The binder covers a patch of an XRE family transcriptional regulator made up of helical surface and an adjoining loop, where aromatic and aliphatic side chains lie among charged ones. It is a 63-residue minibinder that meets this patch mainly through its third and fourth helices and the loops that follow them.

Target sequence: MSATKNFGTILRELRKLRELTQEDLALRTDRSVDAVSQWERGVYWPNFETLVRLGKALDVPVRVFFQEGDLVQSEQRAMLEIQAGVILSGLSDGDLAIAVEQLKALAKRGQSA

Starting binder: SRTLLEYVKSDLTPEEIAEAVKKFGAEAFLIAVARDPDLSEELARLSDRVLRENGLAPYPPDN

Structure prediction before any mutation:
């Protein structure tokens, strides 16, 4: 998968995670809906100023759009890991502690099987 | 010679931005800068300007 296609996929999934339409995102970034569609389809890169606006609009650091993780193994797994990171970063300290305990229980169950 | 990461972690001048882009490509430079946790709005605007002025931008002009 090309780097622009990977960026577009991450952008689309994070927009959906935030429950925004392409029009909502266009308004938040002061860009056209057509531009948002083209970025999500991997047609071309947004410029750096737009990348900063996208990060603010979606409440994520810009580097999140360029995370690959261990993408060689599975694109679907890599995307879930990105989404999980974004969800965790938005939790309160108390909720994060609860989430970590749930994740530990899952990790132990999977290793025992 | 300097790696792309060494360029990105330095205080990039317009000349160094153009040099890094010519050496490594605009796409690689964009990705490396965008991954840097210290990306500032000032660096973003400078990089956009330098890439456009040198015909190296991997994106269309903003309309």

The structures and binding effects described here are a model's predictions, plausible estimates rather than measurements.

## Variant 1: I31D

With I31D in binder helix 3, the modelled interface deteriorates sharply. I31 lies against target W45 and F66, whereas the aspartate variant cannot be placed on the target with confidence. A short, charged side chain probably pays heavily for losing water between these aromatic rings. The starting design remains the running best.

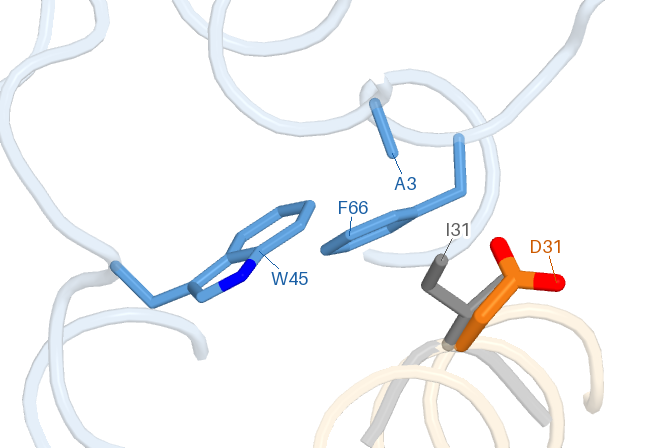
I31D, laid onto the earlier design's pose near target A3, W45 and F66, with the old side chain gray, the new one orange and target residues blue. In every panel, a dashed line is a polar contact in that particular model; only those that persist from model to model count as bonds in the text.

## Variant 2: E27P

E27P, also in helix 3, is predicted to diminish binding greatly and is discarded. The glutamate rests on target W45, and with proline no reliable pose emerges. Proline may remove that contact or distort the helix that presents the neighboring interface residues.

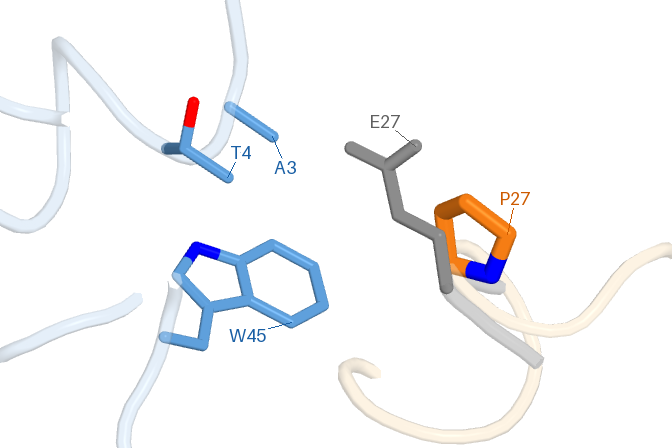
E27P with target A3, T4 and W45.

## Variant 3: L39F

L39F, in the loop between helices 3 and 4, improves predicted binding and becomes the running best. Leucine touches target V52 and V62; phenylalanine keeps both and also reaches F48. The larger ring seems to fill this hydrophobic stretch more fully.

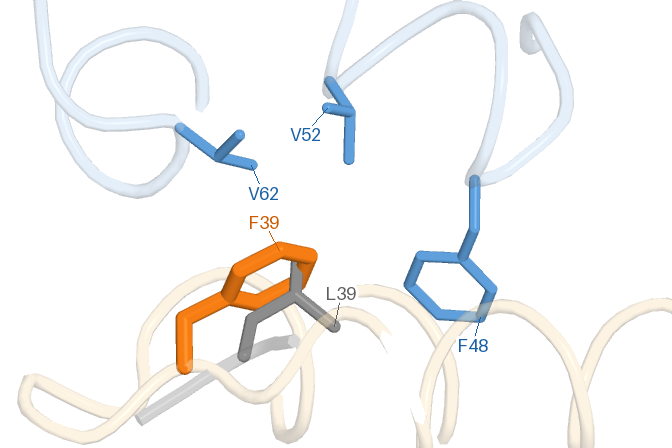
L39F with target F48, V52 and V62.

## Variant 4: L30K

Predicted binding is reduced by L30K in helix 3, so leucine stays. L30 sits against target W45, F48 and F66, and lysine keeps W45 and F48 but loses F66. Its charged tip is probably a poor match for this aromatic cluster. Elsewhere, binder P58 leaves W45 while binder Y59 gains target Y44.

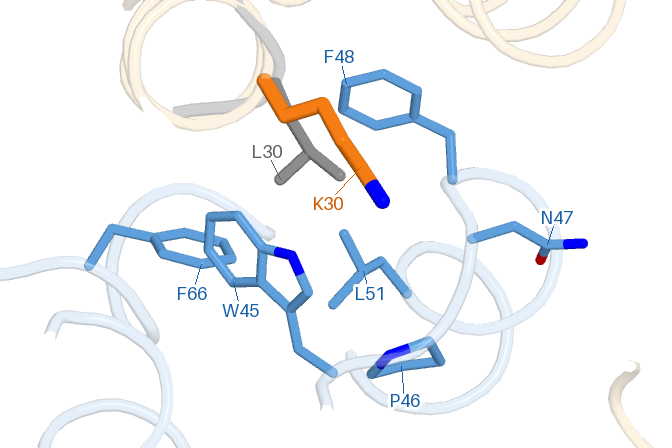
L30K with target W45, F48, F66 and their neighbors.

## Variant 5: L30I/A44M/N63W

The modelled interface deteriorates with L30I/A44M/N63W, and none of the three is kept. Isoleucine at 30 retains only target F48, losing W45 and F66. Methionine at 44, in helix 4, adds V52 to alanine's contact with F48. At the binder's C-terminus, where asparagine only grazes the target, tryptophan lies against A35, Q38, W39 and Y44 and forms backbone hydrogen bonds with N47. The loss at 30 may outweigh these additions, but the replacements are not separated.

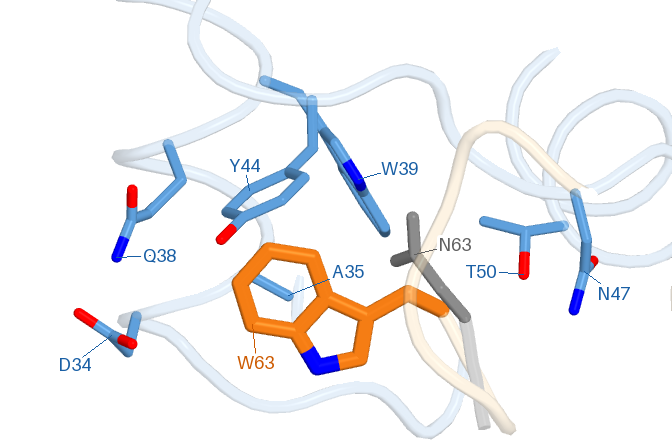
N63W with target A35, Q38, W39, Y44, N47 and their neighbors.

## Variant 6: L30V/A34L/P37S

L30V/A34L/P37S is predicted to diminish binding severely and is dropped. In the running best, L30 meets the aromatic cluster, A34 in helix 3 touches target F66 and makes a backbone hydrogen bond with R63, and P37 in the next loop just brushes R63. The variant has no dependable pose. Valine may leave a gap, leucine may crowd F66, or serine may loosen the loop.

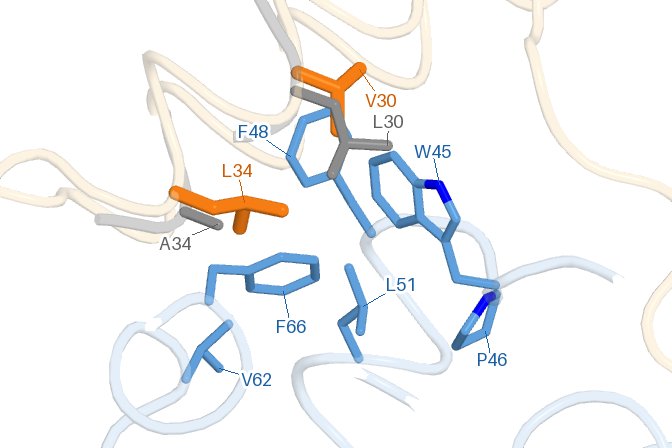
A34L and L30V with target W45, F48, V62, F66 and their neighbors.

## Variant 7: S47L

S47L in helix 4 is predicted to boost binding, and it joins L39F in the running best. Both serine and leucine contact target F48, but leucine offers the ring more nonpolar surface, which likely accounts for the gain. Binder P58 loses its contact with target W45 along the way.

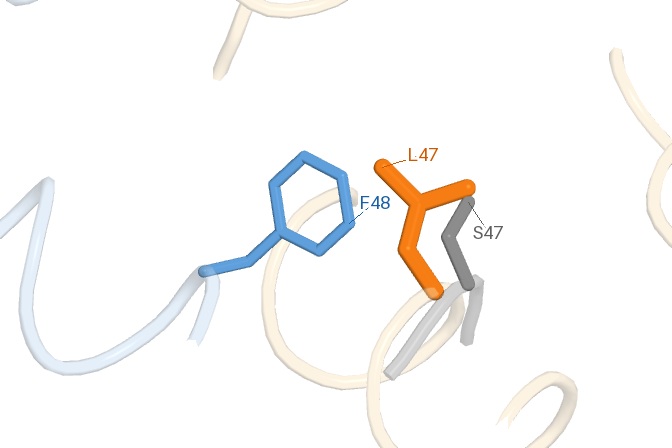
S47L with target F48.

## Variant 8: Y59H

Y59H, in the binder's C-terminal loop, greatly reduces predicted binding and is not kept. Tyrosine spans target W45, P46, N47 and F48, while histidine only skims Y44. Binder E27 also loses a hydrogen bond to W45, and binder N63 lets go of W39 and N47. New contacts from binder L30 and D62 do not compensate. The smaller, more polar ring appears unable to hold the tail in its earlier position.

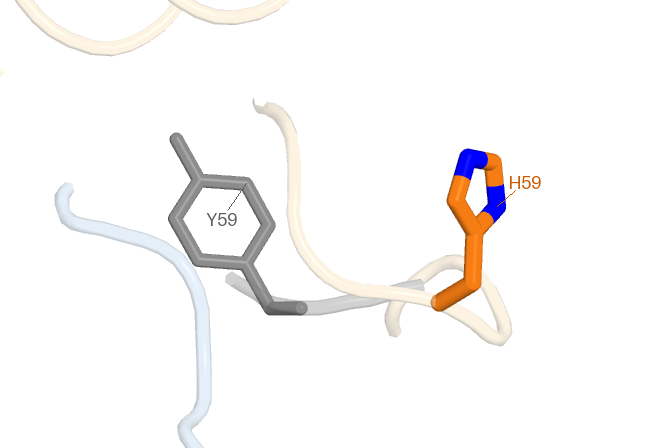
Y59H, with the old binder laid onto the new pose and no target residue near enough to draw.

## Variant 9: L30Y

Predicted binding is essentially unchanged by L30Y, and the running best keeps leucine. Tyrosine preserves the contacts with target W45, F48 and F66, adds P46 and L51, and hydrogen-bonds to the P46 backbone. The site evidently has room for the ring, though the cost of burying a hydroxyl may offset the added contacts.

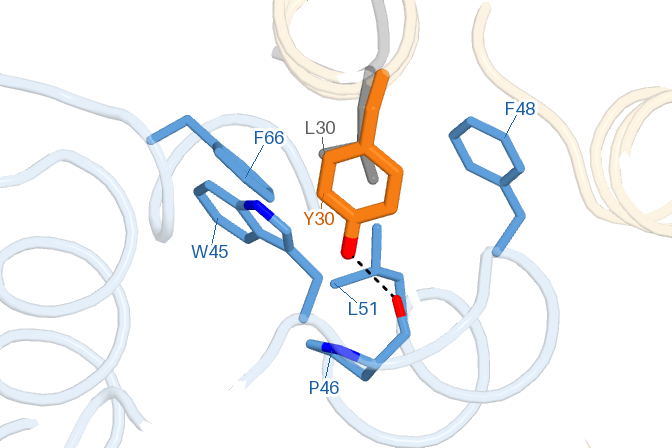
L30Y with target W45, P46, F48, L51 and F66.

## Variant 10: L46K

With L46K in helix 4, the modelled interface deteriorates, so the replacement is dropped. Neither side chain touches the target consistently, although the hydrogen bond from binder E27 to target W45 disappears. Leucine may support the binder's own fold; the contacts offer no direct explanation.

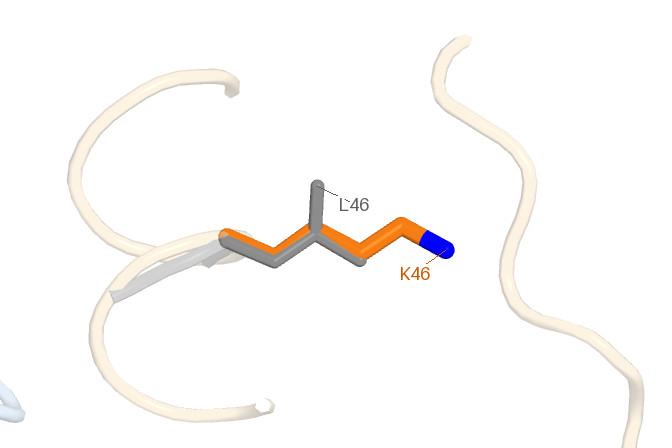
L46K, with no target residue near enough to draw.

## Variant 11: A18V/L30Y/S40T

A18V/L30Y/S40T improves predicted binding and becomes the running best, carrying L39F and S47L with it. Y30 again covers leucine's aromatic partners, adds target L51 and hydrogen-bonds to the P46 backbone. Positions 18, in helix 2, and 40, in the loop before helix 4, make no lasting target contact before or after. Since L30Y alone is neutral, the gain belongs to the combination, perhaps through a subtle adjustment of the binder's fold.

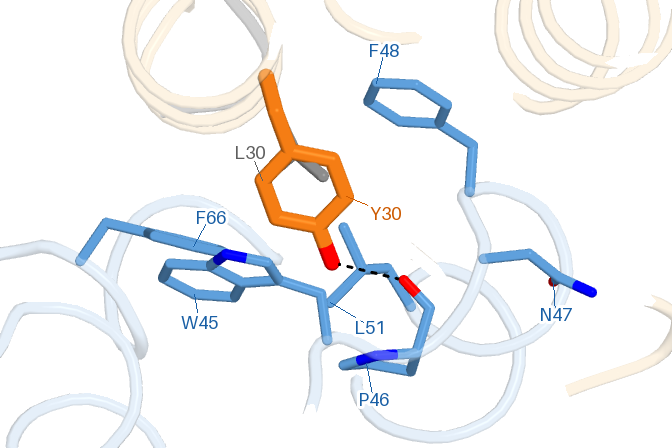
L30Y with target W45, P46, N47, F48, L51 and F66.

## Variant 12: Y30V

Y30V is predicted to diminish binding, and tyrosine stays. Valine still touches target W45 and F48 but gives up L51, F66 and the hydrogen bond to P46. Binder E27, R35 and Y59 also lose interactions, although binder A34 regains its backbone bond to target R63. Like lysine and isoleucine here, valine misses F66, which suggests that reaching this ring matters.

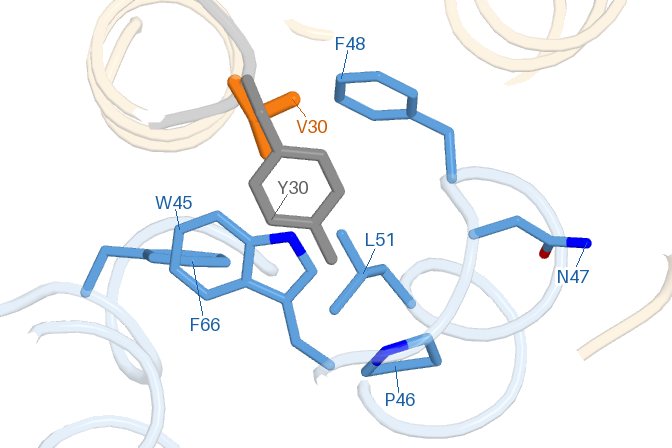
Y30V with target W45, P46, N47, F48, L51 and F66.

## Variant 13: D48H

D48H in helix 4 leaves predicted binding about the same and is not adopted. Aspartate touches target N47 and F48 and hydrogen-bonds to the backbone of F48 and E49, but sits close to the negative charge of E49. Histidine rests against N47 and E49, shedding both the bonds and the repulsion, which may cancel out. Nearby, binder L51 gains target F48 as binder V33 loses it.

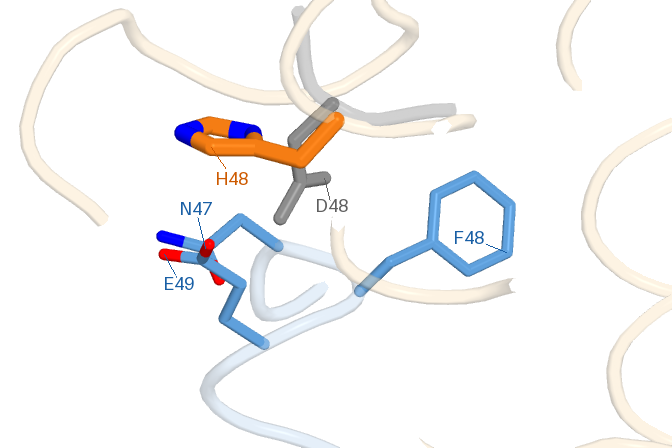
D48H with target N47, F48 and E49.

## Variant 14: K23R/F39L/E42D

The modelled interface scarcely changes in quality with K23R/F39L/E42D, and the running best stands. Positions 23, in helix 2, and 42, in helix 4, make no consistent target contact. Leucine at 39 keeps target V52 but loses F48 and V62, and binder E27 loses its hydrogen bond to W45. Given the earlier gain from L39F, the contacts do not explain this result. The other replacements may compensate, or phenylalanine may matter less in this background.

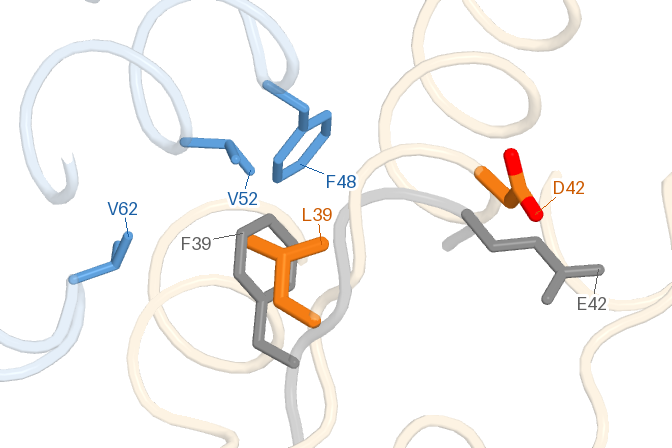
F39L and E42D with target F48, V52 and V62.

## Variant 15: D48S

Predicted binding holds level with D48S, so aspartate remains. Serine touches only target E49, without aspartate's backbone hydrogen bonds or its charge conflict. As with histidine, binder R45 gains target E49 and binder L51 gains target F48. Position 48 appears to tolerate quite different polar side chains.

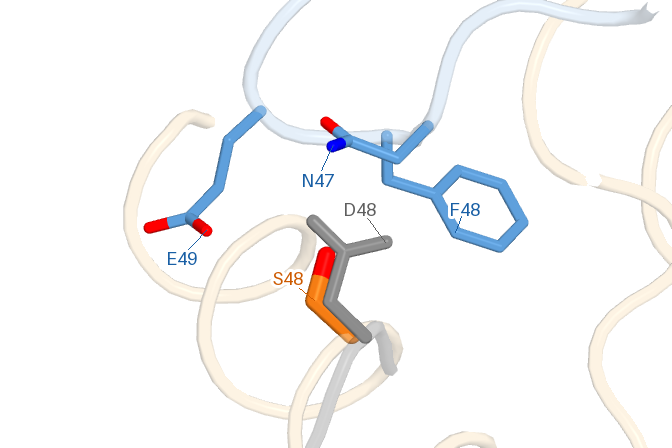
D48S with target N47, F48 and E49.

## Variant 16: E27L/Y30L/P60W

E27L/Y30L/P60W reduces predicted binding sharply and is discarded. L27 still touches target W45 but cannot make glutamate's hydrogen bond. L30 keeps the aromatic cluster while losing L51 and the bond to P46. In the tail, W60 trades proline's contact with target Y44 for a backbone hydrogen bond with W45, and binder N63 loses its hold on W39 and W45. A displaced tail is a plausible cause, but no single replacement can be blamed.

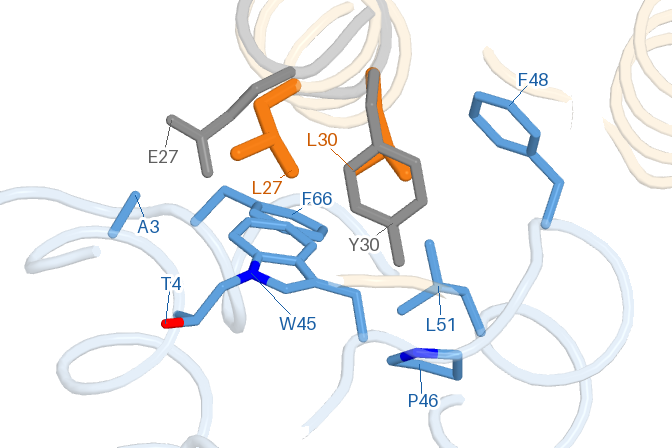
Y30L and E27L with target W45, P46, F48, L51, F66 and their neighbors.

## The final design

The overall best is variant 11, which carries A18V/L30Y/L39F/S40T/S47L relative to the start. Its predicted binding is greatly improved, and its interface is modelled with confidence.

Final binder: SRTLLEYVKSDLTPEEIVEAVKKFGAEAFYIAVARDPDFTEELARLLDRVLRENGLAPYPPDN

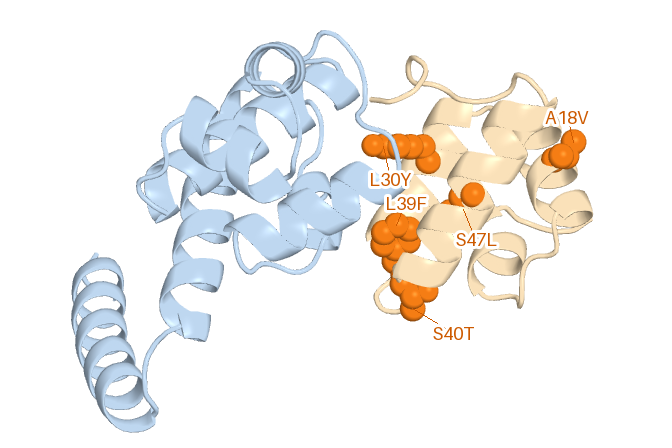
The final complex, with the target pale blue, the binder pale orange and side chains that differ from the start as orange spheres.

## What the target wants

The predictions favor broad nonpolar coverage of target W45, F48 and F66. On the binder, that means leucine or tyrosine at 30, a hydrophobic residue such as isoleucine at 31, leucine rather than serine at 47, and tyrosine at 59 along the target's W45 to F48 stretch. Phenylalanine at 39 extends the coverage across V52 and V62, although its advantage may depend on the background.

Around this core, the best model has binder E27 hydrogen-bonded to target W45, binder E41 in a salt bridge with target K56, and binder P60 and N63 holding the tail against the target. Binder position 48 accepts aspartate, histidine or serine about equally.

The predictions disfavor charged side chains at 30 or 31, valine at 30, proline at 27, histidine at 59 and lysine at 46, even though that last position makes no steady contact with the target.